The target is a 3-oxoacyl-ACP synthase from Bacteroidota, or possibly one domain of it, and belongs to a family of enzymes that extend fatty acid chains. Its binding site consists of an exposed β-strand and the helices and loops around it. The starting design was a 75-residue minibinder.

Target sequence: MVEETYIEKVCIVRANSIVVDTVPRFSSDDSLFAEFSKQAFRQINPEYPKFFKMDSLSKLAVLAAEYLLEGQPIDDLALVLANRSGSLDTDVRHQESIQNEQEYYPSPATFVYTLANICAGEISIRHGLQTENAFFIAEDYPINTARSYTEYLLKSGKAKRVLCGWVEFFEEKYDAVLYIVSPKGTNKHSAENIKKLFE

Starting binder sequence: GEELLYRSRRQAVVEIPIDPSEVSEADADDAEKLSSVAHKYARIAERELGDGFRLEDFQFDFGRETKLQLFLRRQ

Predicted starting complex, target first:
Amino acid sequence: MVEETYIEKVCIVRANSIVVDTVPRFSSDDSLFAEFSKQAFRQINPEYPKFFKMDSLSKLAVLAAEYLLEGQPIDDLALVLANRSGSLDTDVRHQESIQNEQEYYPSPATFVYTLANICAGEISIRHGLQTENAFFIAEDYPINTARSYTEYLLKSGKAKRVLCGWVEFFEEKYDAVLYIVSPKGTNKHSAENIKKLFE
Amino acid sequence: GEELLYRSRRQAVVEIPIDPSEVSEADADDAEKLSSVAHKYARIAERELGDGFRLEDFQFDFGRETKLQLFLRRQ
């Protein structure tokens, strides 16, 4: 029976840098996200060429997850992610792709709702995850909702570990704060400790 | 009602406007309730879509109206 849960590891991707548990892992100078993410992904080198064809939000999510999950067990890993619904850059390109390929139903406006699923799905595919994922749309990271759902997954036995966090990409502004929660650790999985990750 | 937002050979997205008496923003921190509601509608959607579609992910949006989106993949 899982009684206590902890934040085990944190990866933050923003401002041309990747930091894992306060340790800088990668940075570049004045790069646009496409170049930054390409260089960072090649450095950790998981030999996964599909990455380079992903949309920007998916690249951000997969990149952050790659650095976070390095050296981590992934069996029974679930995802609890959140995003602000304003990822219009990705939505516009996705709608154009669907229209050009004529593989769509219904109108293009409805794809706004699928972009969050795409980035979570890309993490799951990259790592072979088979657990269900939960995604939440909010103006800011919904700390209490994400905490409550993560606790539910762990205490119910539906997951052994949960990758949680926030991914946002809009017009070359991006921010990913991802963390792993499990029954082992010292940093309690409290709303206060989650909030500190975003400060 | 339920609305089919997207369908391809391998993916489908279904949106459900949720009655406030069933789930509202006040329930956002009740994970067991959110999970139960999402899976209830997922079973309905899986049955209606057929063809081996299974729930992959779900998404709650607690905006002006609570909406549940189900993301299903054919296996």

All structures were computed, and every effect described here reflects how a modelled interface was rated, with nothing measured.

At the start, the binder's third strand paired with the target strand running from Asn133 to Ala138, through backbone hydrogen bonds from binder Phe58 and Phe60. The binder's first helix lay against target Tyr149 and Tyr152, and the loop before it hydrogen-bonded to target Thr145 and Ser148. Each step mutated the template, meaning the best design up to that point.

The first step put glutamate in place of Ser8, a binder loop residue with no consistent contact with the target. Predicted binding was much weaker, and the complex could not be modelled with confidence. The contacts offered no explanation, though the added negative charge may have been unwelcome near target Glu103.

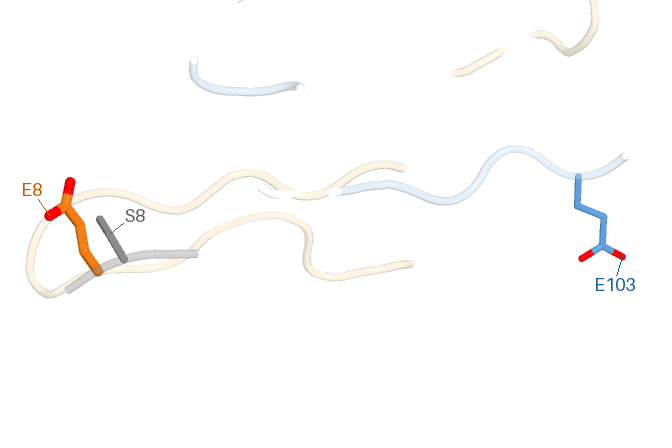
Glutamate in place of Ser8 near target Glu103, with the old side chain gray, the new one orange and the target's residues blue. Dashes in these pictures mark polar contacts in a single prediction; the text counts only contacts that most of the models share.

Step two tried glycine in place of Phe58, whose backbone paired with target Asn133 and Phe135 while its ring rested on Ala134 and Tyr149. The mutation was predicted to be harmful and left the binder's placement uncertain. Glycine removes the whole side chain and makes a strand more flexible, so both packing and pairing probably suffered.

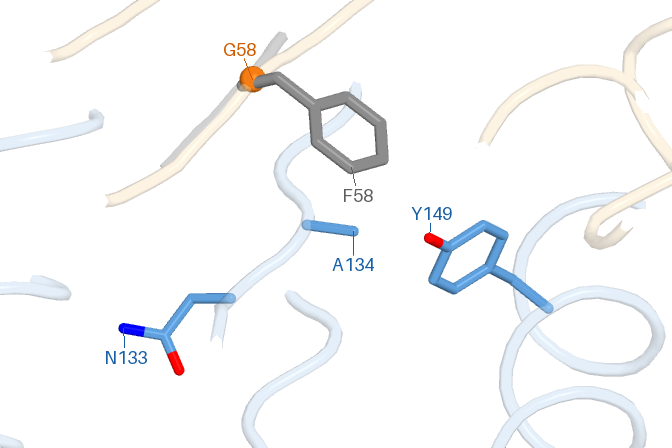
Glycine in place of Phe58, laid onto the earlier design's pose, with target Asn133, Ala134 and Tyr149.

Step three placed leucine at the position of Phe62, in the loop after the binder's third strand, where the ring had no lasting hold on the target. This variant scored far above the starting design and became the template. Leu62 nestled against target Phe136, Pro142 and Thr145, and its backbone bonded with Ile137, extending the strand pairing.

The binder also shifted. Its Val13 reached target Leu115, and its Gln59 touched Ala116 and bonded to the backbone of Asn117, while Asp57 lost its bond to the Asn133 backbone and Gln69 left Tyr113. Leucine probably fitted a mostly nonpolar recess that the larger, rigid ring could not use.

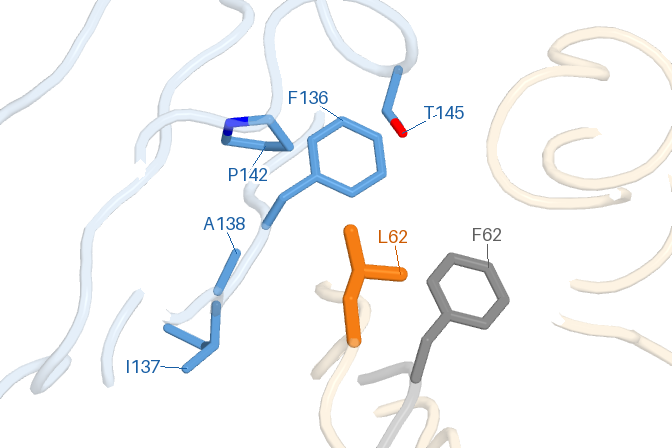
Leucine in place of Phe62, with target Phe136, Ile137, Ala138, Pro142 and Thr145.

In step four, arginine stood in place of Glu32, a residue of the binder's helix that leaned on target Tyr152. Predicted binding was weaker. Arginine still touched the tyrosine, but the binder moved, regaining the Gln69 contact with target Tyr113 and losing those just made with Leu115, Ala116 and Asn117. The reversed charge may have favored this different seating.

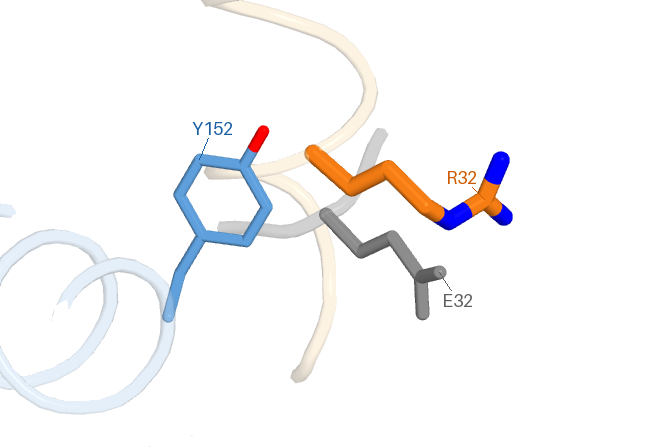
Arginine in place of Glu32, beside target Tyr152.

Step five tested valine in place of Leu62, the binder residue lying against target Phe136, Pro142 and Thr145 and paired with Ile137. It scored below the template. Val62 only grazed Ile137, suggesting that a nonpolar side chain also needed enough length to reach into the recess.

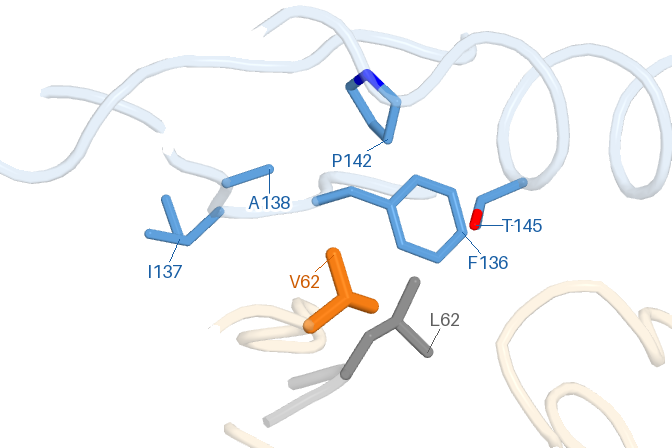
Valine in place of Leu62, with target Phe136, Ile137, Pro142 and Thr145.

Step six combined leucine in place of Ala31, lysine in place of Gln59 and alanine in place of Phe71. In the template, Ala31 sat against target Ser148, Tyr149 and Tyr152. Gln59 lay on Ala116, Phe135 and Ile137 and bonded to the Asn117 backbone, and Phe71 covered Leu115 and Asn117. The combination was predicted to be very damaging, and no reliable arrangement of the complex emerged. Crowding at the helix, a charge among nonpolar residues and the loss of a ring were all plausible causes, but they could not be separated.

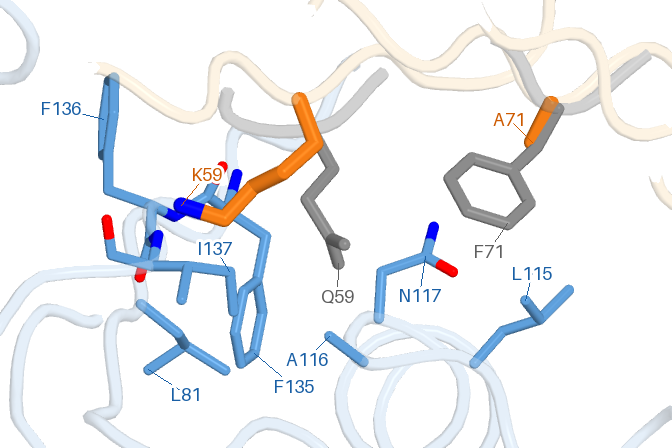
Lysine in place of Gln59 and alanine in place of Phe71, laid onto the earlier design's pose, with target Leu115, Ala116, Asn117, Phe135 and Ile137.

Step seven introduced glutamine in place of each of Leu5, Phe58 and Leu62. In this template, Leu5 only brushed target Phe111, Phe58 had light contact with Glu132 through Phe135 and with Tyr149, and Leu62 occupied its recess. The variant scored far below the template and had no dependable placement. Making so much of the binding face polar likely cost hydrophobic packing, although no single mutation could be blamed.

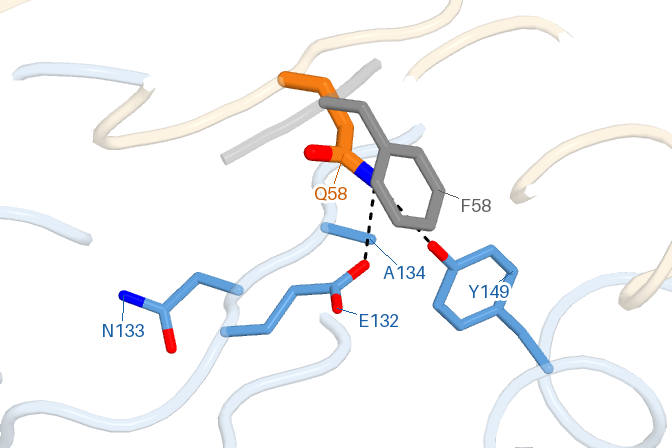
Glutamine in place of Phe58, with target Glu132, Asn133, Ala134 and Tyr149.

Step eight made a single mutation, glutamate in place of Leu62, at the binder's contact with target Phe136, Ile137, Pro142 and Thr145. Predicted binding weakened sharply, and the way the proteins met became uncertain. A carboxylate is costly to take out of water, and these target residues probably offered little in return.

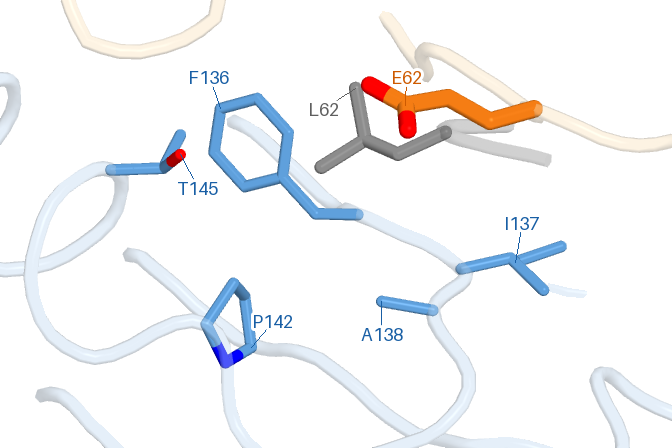
Glutamate in place of Leu62, with target Phe136, Ile137, Pro142 and Thr145.

Step nine put serine in place of Asp57, which lay in the binder's third strand and made only faint contact with target Asn117 and Asn133. The mutation was predicted to be helpful and joined Leu62 in the template. Ser57 hydrogen-bonded to Asn117 and sat against Asn133. Binder Phe58 recovered its backbone pairing with Asn133, although Gln59 lost touch with Ala116. A small, uncharged hydroxyl seemed to fit between the asparagines more easily than a carboxylate, letting this end of the strand close up.

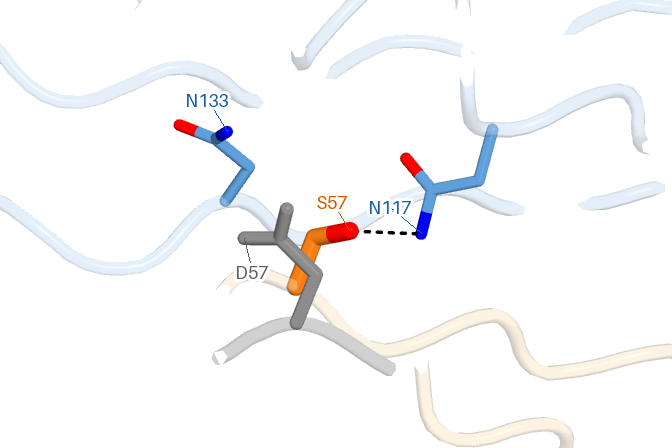
Serine in place of Asp57, with target Asn117 and Asn133.

Step ten tried serine in place of Leu62, which in the updated template touched target Phe136 and Ile137 only lightly. The result scored below the template. Ser62 bonded to the Ile137 backbone through both its own backbone and its hydroxyl, but these bonds apparently did not make up for leucine's nonpolar bulk.

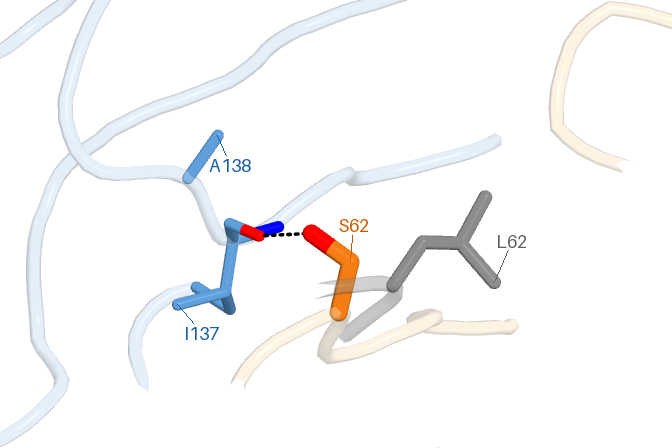
Serine in place of Leu62, with the old binder laid onto the new pose, near target Ile137 and Ala138.

In step eleven, threonine went in place of Gln69, a residue of the binder's fourth strand that no longer held on to the target. This was predicted to be harmless but no help, so the template stayed as it was. Thr69 also kept clear of the target, which probably explains the indifference.

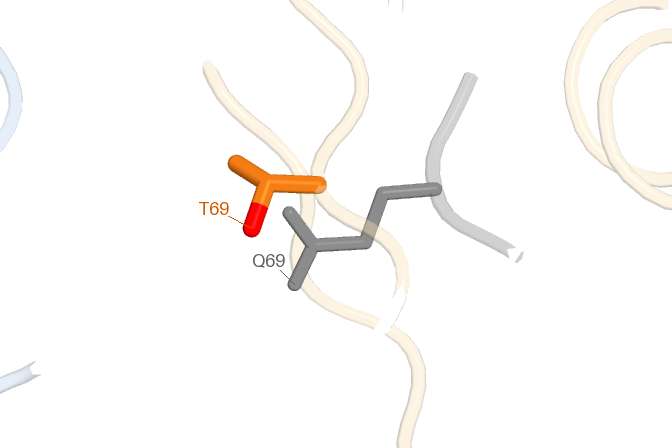
Threonine in place of Gln69, with no target residue close enough to be drawn.

Step twelve tested aspartate in place of Leu62, again at the binder's light contact with target Phe136 and Ile137. The prediction was for much weaker binding. Asp62 hardly reached Ile137, and the binder shifted, with Gln59 gaining a bond to target Asn117. Both acids had now fared worse against their templates than valine or serine, suggesting that negative charge here cost more than a short side chain did.

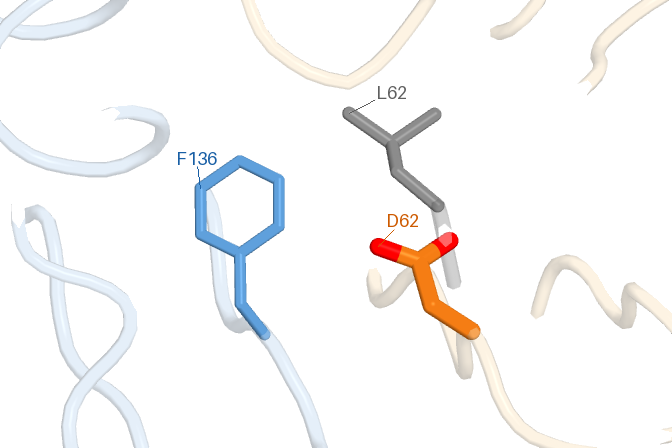
Aspartate in place of Leu62, beside target Phe136.

Step thirteen placed tryptophan at the position of Phe60, the binder residue whose backbone paired with target Phe135 and Ile137 and whose ring met Phe136. The mutation was predicted to be damaging. Trp60 kept all of those contacts, so they did not explain the loss, though the larger ring may have fitted less comfortably.

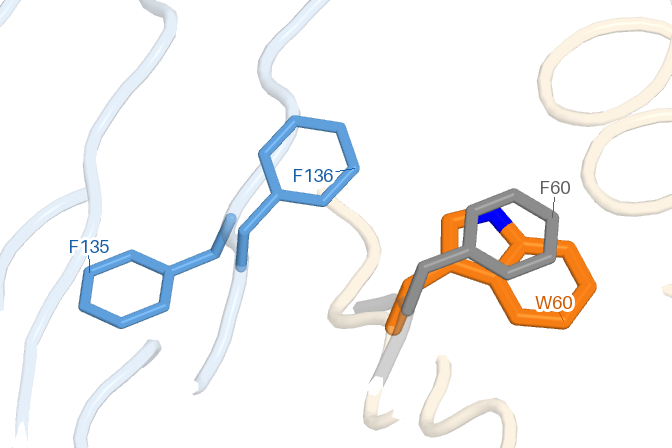
Tryptophan in place of Phe60, with target Phe135 and Phe136.

Step fourteen tried tyrosine in place of Gln59, which lay across target Phe135 and Ile137 and hydrogen-bonded to the backbone of Asn117. It scored far below the template. Tyr59 touched the same residues, but the hydrogen bond was gone and the binder had moved. Glutamine's slim, flexible chain and terminal amide probably served a spot that was part nonpolar and part polar better than a rigid ring could.

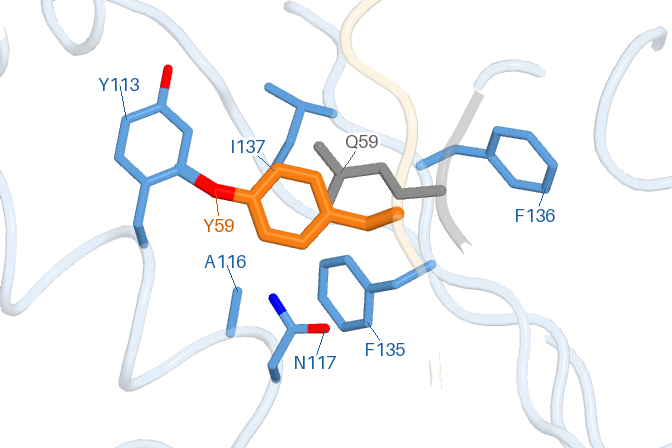
Tyrosine in place of Gln59, with target Ala116, Asn117, Phe135 and Ile137.

Step fifteen brought together serine in place of Asp29, tyrosine in place of Ala31 and lysine in place of Leu55. Binder Asp29 had touched target Asn144 and bonded to Thr145 and Ser148, Ala31 had rested on Tyr149 and Tyr152, and Leu55 had just skimmed Glu132. Together the mutations were predicted to be very harmful.

Ser29 and Lys55 made no lasting contacts, and Tyr31 met target Ser148 and Tyr152 but not Tyr149. The binder shifted so that Leu62 reached target Ala138, while Ala28 lost its bond to Thr145 and both Ser57 and Phe58 lost contacts with Asn133. The loop and one end of the strand seemed to loosen together, though each mutation's share was unknown.

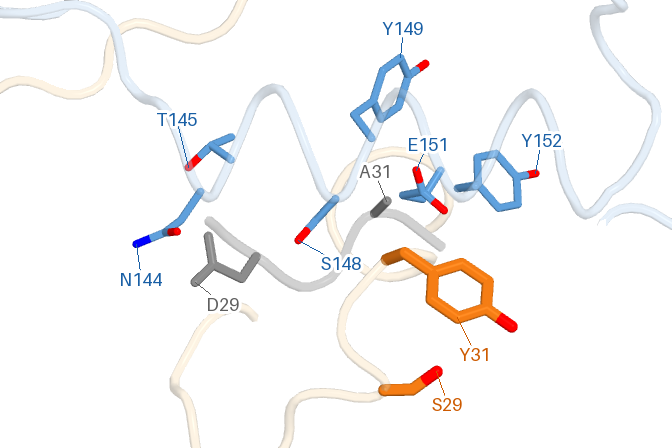
Tyrosine in place of Ala31 and serine in place of Asp29, with target Asn144, Thr145, Ser148, Tyr149 and Tyr152.

Step sixteen put aspartate in place of Glu56, a binder strand residue whose backbone bonded with target Asn133. It was predicted to be tolerated, scoring about level with the template, and was not kept. Asp56 only brushed Gly121 and Asn133, while a shift brought binder Gln69 back against target Tyr113. That gain may have offset the lost bond.

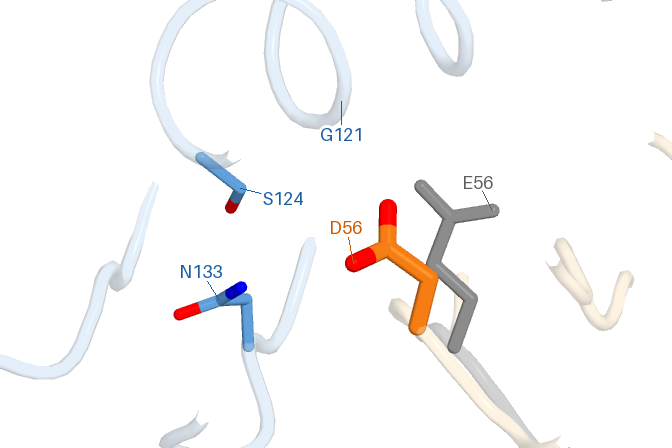
Aspartate in place of Glu56, with target Gly121, Ser124 and Asn133.

Step seventeen tested leucine in place of Glu32, the binder helix residue resting on target Tyr152. Predicted binding was far weaker. Leu32 still lay on the tyrosine, so the contacts left the drop unexplained. Since arginine had also lost ground here, the negative charge of glutamate may have mattered.

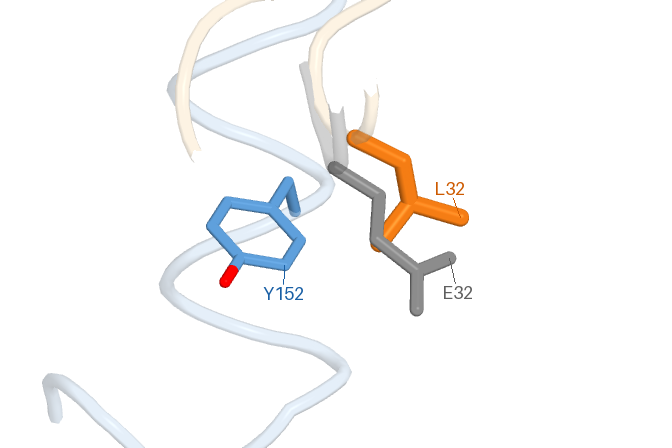
Leucine in place of Glu32, beside target Tyr152.

Step eighteen combined valine in place of Ala28, threonine in place of Gln69 and leucine in place of Phe71. Binder Ala28 bonded through its backbone to target Thr145, Gln69 had no regular partner, and Phe71 lay on Asn117 and Ile118. The set was predicted to be advantageous, and all three mutations were carried forward.

Val28 and Leu71 preserved the earlier contacts, and Thr69 just reached target Asn117. Elsewhere, binder Ser57 gained hydrogen bonds to the backbone and side chain of target Asn133, and binder Arg73 settled on Ile125. The binder's sheet may have seated more closely. Thr69 had made no difference alone, which pointed to the other mutations or the combination, but none could be credited individually.

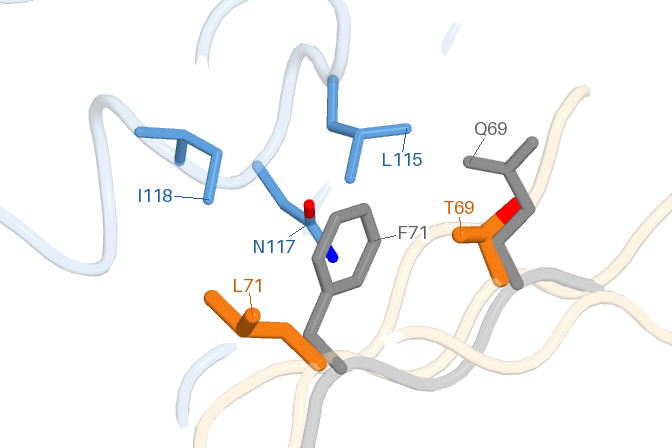
Leucine in place of Phe71 and threonine in place of Gln69, with target Leu115, Asn117 and Ile118.

That variant was the best overall, carrying Val28, Ser57, Leu62, Thr69 and Leu71. It scored far above the starting design, and its interface was predicted with confidence.

Final binder sequence: GEELLYRSRRQAVVEIPIDPSEVSEADVDDAEKLSSVAHKYARIAERELGDGFRLESFQFDLGRETKLTLLLRRQ

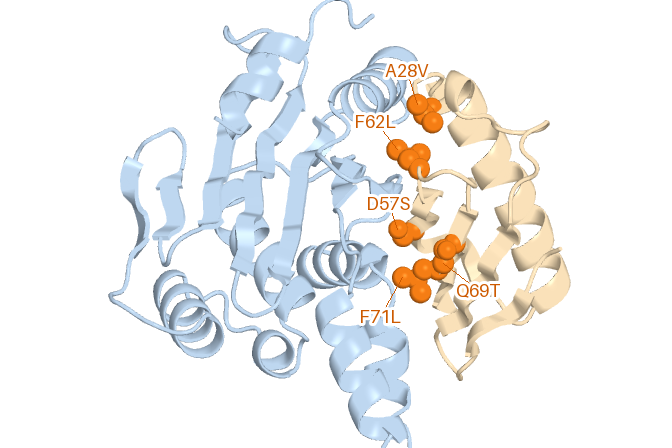
The final complex, with the target pale blue, the binder pale orange and the side chains that differ from the start as orange spheres.

For this target, the predictions favored a binder strand paired with the target's backbone from Asn133 to Ile137. Along that strand they preferred a small polar serine at binder position 57 beside target Asn133, phenylalanine at 58 against Ala134 and Tyr149, glutamine at 59 reaching the Asn117 backbone, and phenylalanine at 60 against Phe136. The clearest preference was for leucine at 62, a medium-sized nonpolar side chain facing target Phe136, Pro142 and Thr145.

On one flank, the best models kept binder Asp29 bonded to target Thr145 and Ser148, a small Ala31 against Tyr149 and Tyr152, and Glu32 on Tyr152. On the other, nonpolar Leu71 covered target Asn117 and Ile118. The evidence for binder positions 29, 31 and 71 came only from combined mutations and was less certain.

The predictions disfavored acids at binder position 62 most of all among the single changes there, but also short or aromatic side chains. They likewise argued against glycine at 58, tyrosine at 59, tryptophan at 60, arginine or leucine at 32, and glutamate at 8.